The starting design is a 64-residue helical minibinder that rests mainly with its second and third helices against strands and loops of its target, the mRNA interferase MazF from Bacillota.

Target sequence: MKENWVYRRGDLYLANLGVPVGSKQGGVRPVVVLQNDVGNYYAPTITIAPLTSKIEKKRKQPTHFFLRKAKGLAKPSMVLAEQLDTCDKICVIRYLGRVSKGQMRGIDEAVRIQLGYYIPEQAEKKRQGKYRKDGEEGDG

Starting binder: MSDRETFSAAVEKAVEMAKLFKAGDREAYEEVQEEFLKLRDRLSDDDGETIDAIINEIHIAFNQ

Binder residues Phe21, Arg26, Tyr29 and Glu30 gather around target Trp5 and Tyr95. Further along helix 2, Gln33 hydrogen bonds to the backbone of target Leu96, while Glu34 and Leu37 meet target Lys71. From helix 3, Ile55, Asn56, His59 and Ile60 cover target Leu14, Ile93 and Arg94.

Every structure and effect described here is computed by a model, not measured. All replacements are in the binder, and each candidate is built from and compared with the current lead, initially the starting design.

## Candidate 1

Q: What follows from changing glutamine 33 to phenylalanine and asparagine 63 to glutamate?

A: Predicted affinity is lower, so the starting design stays. Phe33 lies against target Lys71 and Leu96 but gives up the backbone hydrogen bond. Position 63, previously free, touches target Met1 and forms a salt bridge with Lys2. These gains may not repay the lost bond.

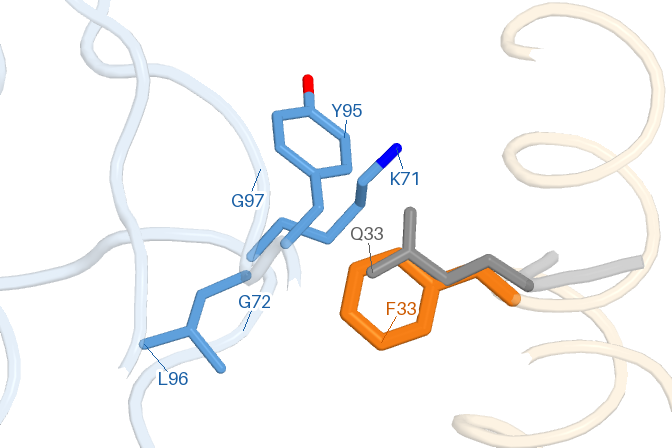
Glutamine 33 to phenylalanine near target Lys71 and Leu96, with the old side chain gray, the new one orange and target residues blue. Throughout, dashed lines are the polar contacts of just the one model drawn; the description keeps to bonds found in a majority of the models.

## Candidate 2

Q: How does the design fare with phenylalanine 21 to methionine and glutamine 33 to leucine?

A: The pair is predicted to diminish binding sharply, and the model cannot place the binder reliably. Losing both the ring against target Trp5 and the hydrogen bond to target Leu96 is a plausible cause.

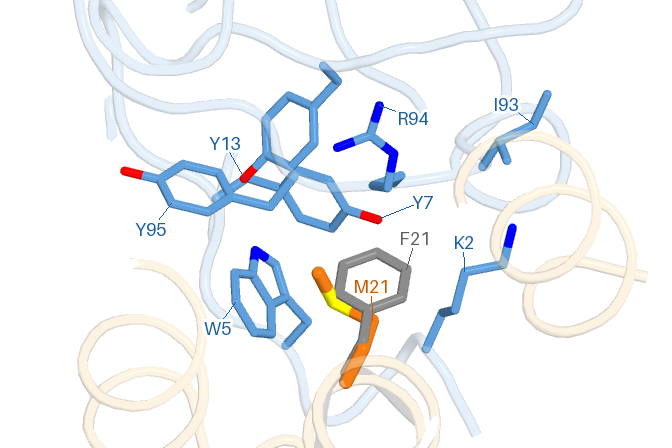
Phenylalanine 21 to methionine, overlaid on the earlier pose near target Trp5 and Tyr95.

## Candidate 3

Q: What about glutamate 30 to arginine with asparagine 63 to tryptophan?

A: By the model, this candidate is far less likely to bind. No dependable arrangement emerges. Glu30 had hydrogen bonded to target Tyr95; reversing its charge may suit this arginine-rich surface poorly, or the bulky Trp63 may not fit.

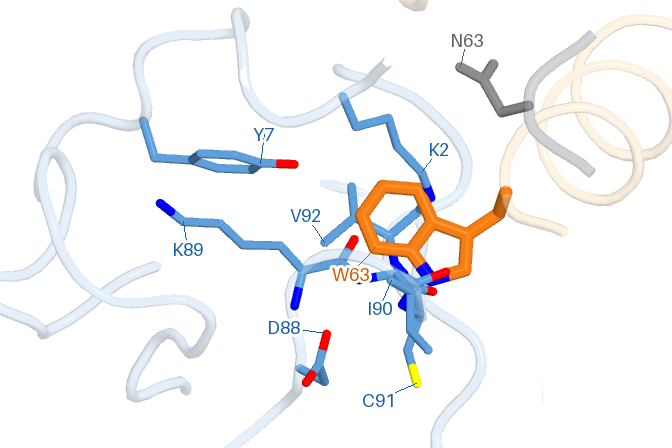
Asparagine 63 to tryptophan, superimposed on the earlier pose near target Lys2 and Val92.

## Candidate 4

Q: What is the effect of glutamine 33 to asparagine and glutamate 34 to aspartate?

A: Predicted affinity is higher, and this becomes the current lead. Each side chain shortens by one carbon and keeps its partner: Asn33 bonds to the target's Leu96 backbone, and Asp34 pairs with target Lys71. Binder Glu30 loses its hydrogen bond to target Tyr95. Shorter side chains have less freedom to surrender on binding, which may explain the gain.

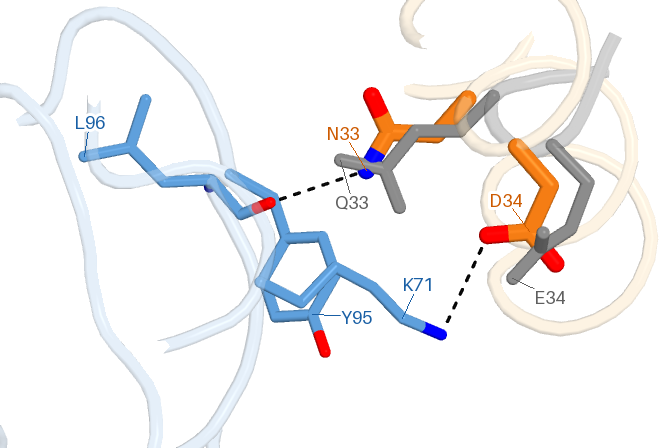
Glutamine 33 to asparagine and glutamate 34 to aspartate, beside target Lys71 and Leu96.

## Candidate 5

Q: How does the model respond to tyrosine 29 to isoleucine and asparagine 63 to tyrosine?

A: They are predicted to be strongly deleterious, leaving the binder's placement uncertain. Tyr29 had nestled against target Trp5 and Tyr95 and bonded to the latter's backbone. Isoleucine lacks both ring and hydroxyl, although enlarging position 63 beside target Lys2 could also matter.

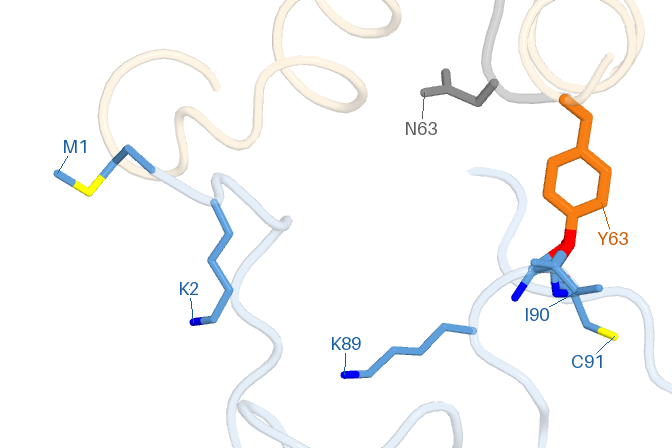
Asparagine 63 to tyrosine, with target Met1 and Lys2.

## Candidate 6

Q: What comes of asparagine 33 to methionine plus asparagine 56 to aspartate?

A: Predicted affinity is much lower, with no trustworthy complex to inspect. Methionine cannot keep the hydrogen bond to target Leu96. Aspartate might pair with target Arg94, to which Asn56 had bonded, but would put a charge beside the target's nonpolar Leu14.

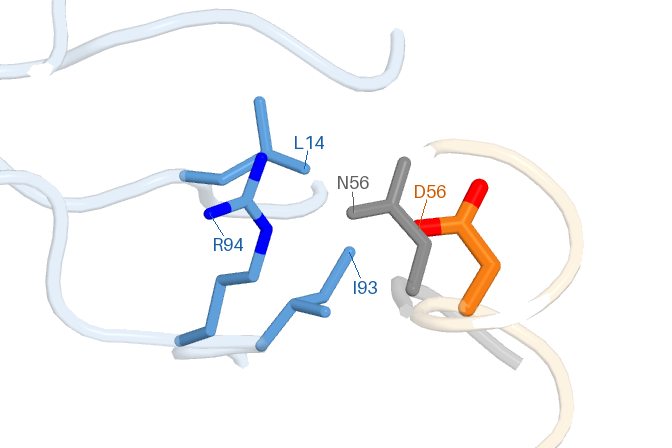
Asparagine 56 to aspartate, overlaid on the earlier pose beside target Leu14 and Arg94.

## Candidate 7

Q: Where do isoleucine 55 to glutamine and asparagine 63 to glutamate take the design?

A: They are predicted to diminish binding greatly. Gln55 still touches target Arg94, and position 63 turns its contact with target Lys2 into a salt bridge. Binder Phe21 gains target Tyr13 and Tyr95, but binder Ile60 leaves target Ile93. Poorer nonpolar packing along helix 3 may outweigh the additions.

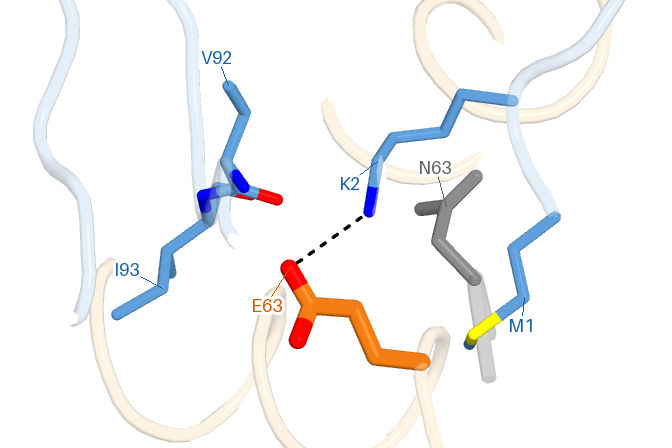
Asparagine 63 to glutamate, near target Lys2 and Ile93.

## Candidate 8

Q: What happens with phenylalanine 21 to tryptophan and glutamate 30 to methionine?

A: The model finds binding far less likely. Trp21 keeps target Trp5 and exchanges Lys2 for Tyr7, Tyr13, Val92, Arg94 and Tyr95, while Met30 stays against target Tyr95. However, binder Arg26 loses its packing and hydrogen bond with that tyrosine, and binder Arg40 approaches the similarly charged target Arg94. The larger ring may win contacts at its neighbours' expense.

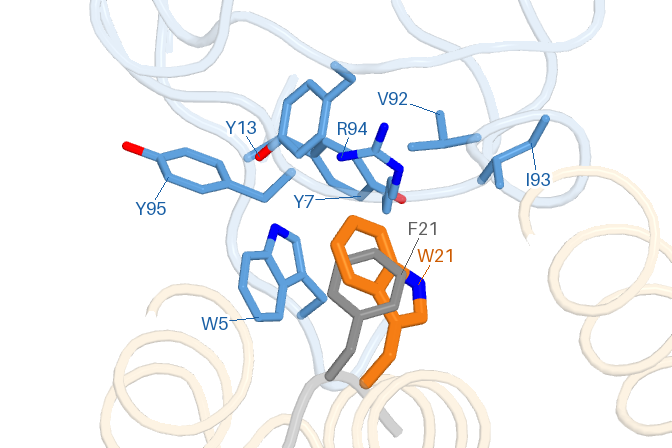
Phenylalanine 21 to tryptophan, among target Trp5, Tyr7, Tyr13 and Tyr95.

## Candidate 9

Q: How do tyrosine 29 to glutamine and phenylalanine 62 to methionine compare with the current lead?

A: Predicted affinity is far lower. Gln29 keeps the bond to the target's Tyr95 backbone but loses target Trp5, and position 62 has no lasting contact either way. Binder Arg26 also loses its bond to target Tyr95, and binder Leu37 leaves target Lys71. This suggests that the ring at 29 matters beyond its hydrogen bond.

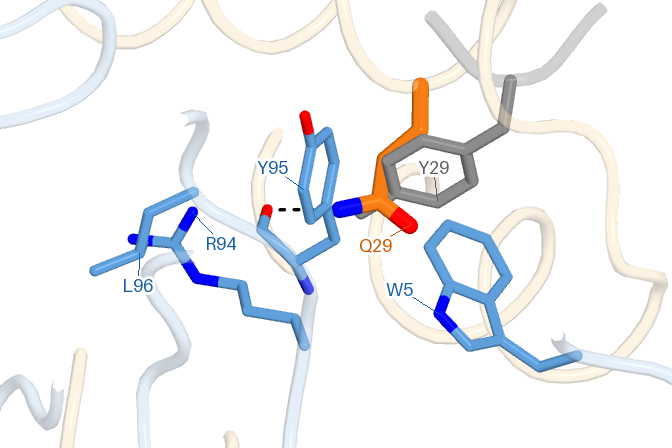
Tyrosine 29 to glutamine, beside target Trp5 and Tyr95.

## Candidate 10

Q: What results from phenylalanine 21 to glutamate and isoleucine 60 to phenylalanine?

A: The combination is predicted to be highly deleterious. Position 21 trades target Lys2 and Trp5 for Met1, while binder positions 59 and 60 both lose target Ile93. A charge probably suits the aromatic patch poorly, and a ring may not fit where Ile60 did.

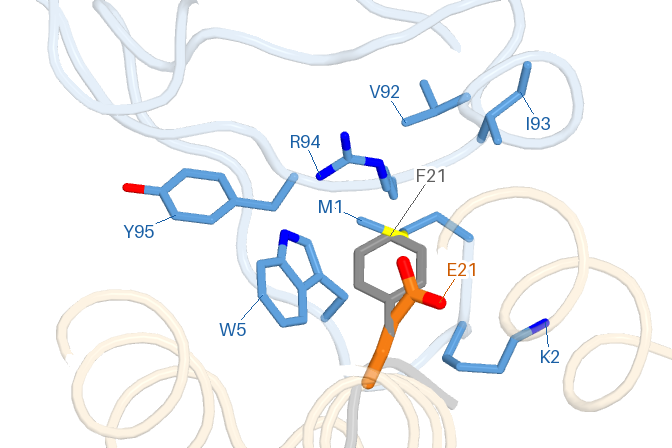
Phenylalanine 21 to glutamate, near target Met1, Lys2 and Trp5.

## Candidate 11

Q: What if the replacements are arginine 26 to phenylalanine and glutamine 64 to leucine?

A: Binding becomes much less likely, by the model, and no convincing placement appears. Phenylalanine cannot reproduce Arg26's salt bridge to target Asp11 or its hydrogen bonds to target Tyr95 and the Val6 backbone. Gln64 had no stable partner, making position 26 the likelier cause.

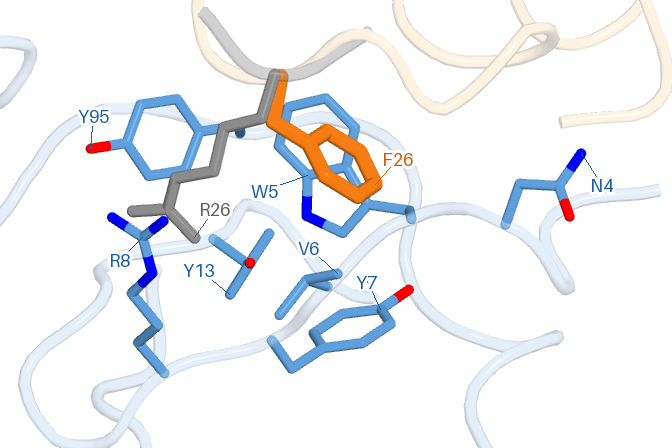
Arginine 26 to phenylalanine, laid over the earlier pose near target Trp5, Val6 and Tyr95.

## Candidate 12

Q: What do asparagine 33 to glutamate and phenylalanine 62 to tyrosine do?

A: They are predicted to diminish binding substantially. Glu33 exchanges the target Leu96 backbone bond for a salt bridge with target Lys71, and position 62 remains unengaged. Binder Phe21 and Glu30 add interactions with target Tyr95, yet the backbone bond again seems hard to replace.

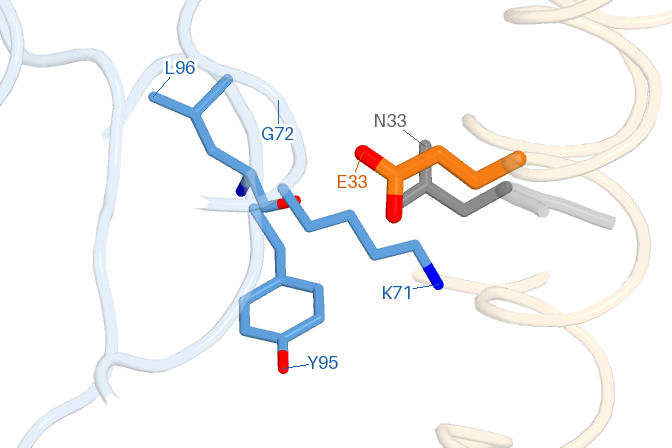
Asparagine 33 to glutamate, with target Lys71 and Leu96.

## Candidate 13

Q: How does the design fare with phenylalanine 36 to tryptophan and histidine 59 to phenylalanine?

A: The pair is predicted to boost binding, and both join the current lead. Phe59 covers target Ile93 and Arg94 as histidine did, and binder Asn63 gains a hydrogen bond to that isoleucine's backbone. A less polar ring may better suit these side chains' hydrocarbon portions. Position 36 has no lasting target contact before or after, but could contribute indirectly.

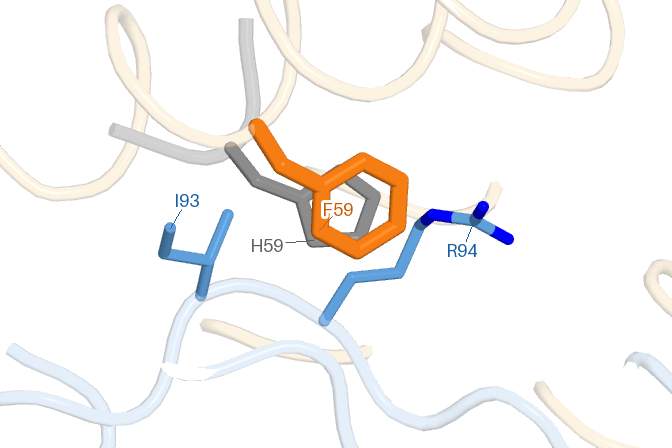
Histidine 59 to phenylalanine, beside target Ile93 and Arg94.

## Candidate 14

Q: What follows from arginine 26 to isoleucine and asparagine 33 to valine?

A: Predicted affinity is much lower, and the docking is uncertain. Neither side chain can maintain the earlier polar links, from position 26 to target Val6, Asp11 and Tyr95, or from 33 to target Leu96. Both also branch near the backbone, which helices tend to disfavor.

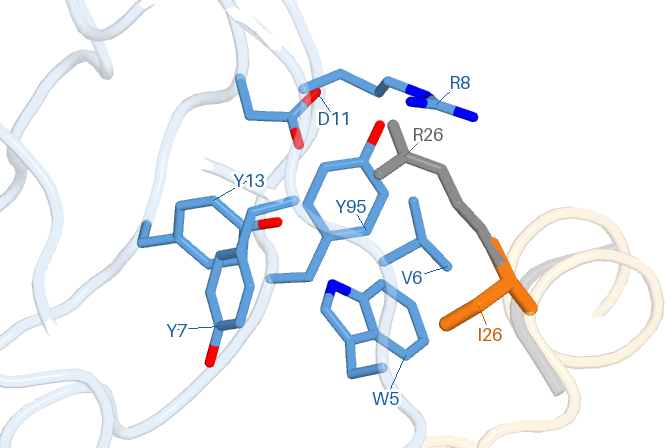
Arginine 26 to isoleucine, overlaid on the earlier pose near target Asp11 and Tyr95.

## Candidate 15

Q: What about glutamate 30 to alanine with asparagine 63 to histidine?

A: This pair is predicted to be markedly deleterious. Ala30 loses glutamate's packing and hydrogen bond with target Tyr95, and His63 touches target Ile93 without bonding to its backbone. The binder shifts, perhaps because two separate supports loosen together.

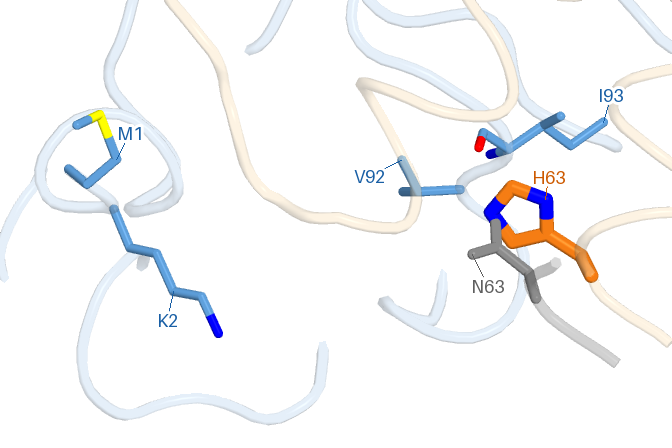
Asparagine 63 to histidine, near target Val92 and Ile93.

## Candidate 16

Q: What is the effect of isoleucine 55 to leucine and glutamine 64 to aspartate?

A: The model rates this candidate far less likely to bind. Leu55 still meets target Arg94, position 64 remains free, and binder Lys22 loses a contact with target Met1. These small differences do not explain so large a drop.

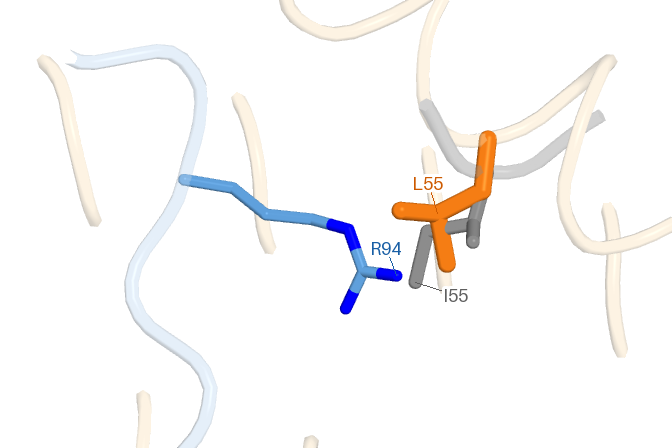
Isoleucine 55 to leucine, beside target Arg94.

## Candidate 17

Q: What comes of glycine 48 to alanine and asparagine 56 to threonine?

A: They are predicted to be beneficial, and both are kept. Thr56 stays against target Leu14 but drops the hydrogen bond to target Arg94, which binder Phe21 now touches. Neither residue at 48 engages the target, though alanine may steady helix 3. The contacts alone do not settle which replacement helps.

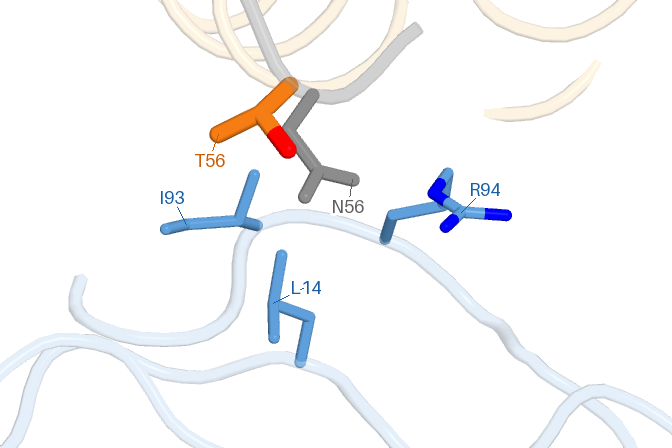
Asparagine 56 to threonine, with target Leu14 and Arg94.

## What the target asks of a binder

Candidate 17 is the best overall, with predicted affinity far higher than the starting design's. It carries the new residues Asn33, Asp34, Trp36, Ala48, Thr56 and Phe59.

Final binder: MSDRETFSAAVEKAVEMAKLFKAGDREAYEEVNDEWLKLRDRLSDDDAETIDAIITEIFIAFNQ

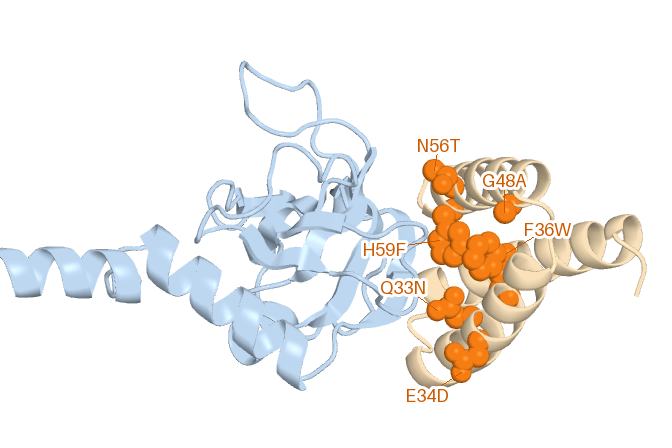
The final complex, with the target pale blue, the binder pale orange and side chains that differ from the start as orange spheres.

Because replacements come in pairs, preferences at single positions are inferences. Around target Trp5 and Tyr95, the predictions favor the binder's aromatic Phe21 and Tyr29, with Glu30 alongside and Arg26 reaching target Asp11. They also favor short polar side chains further along helix 2: Asn33 for the target's Leu96 backbone and Asp34 for its Lys71.

On helix 3, they favor largely nonpolar cover of target Leu14, Ile93 and Arg94 by binder Ile55, Thr56, Phe59 and Ile60, with Asn63 bonding to the target backbone. Binder Trp36 and Ala48 accompany predicted gains without steady target contact.

By the model, the things to avoid are removing the rings at binder positions 21 and 29, making 26 nonpolar, and trading backbone hydrogen bonds at 33 or 63 for other contacts. Added bulk or a new salt bridge does not by itself bring higher predicted affinity.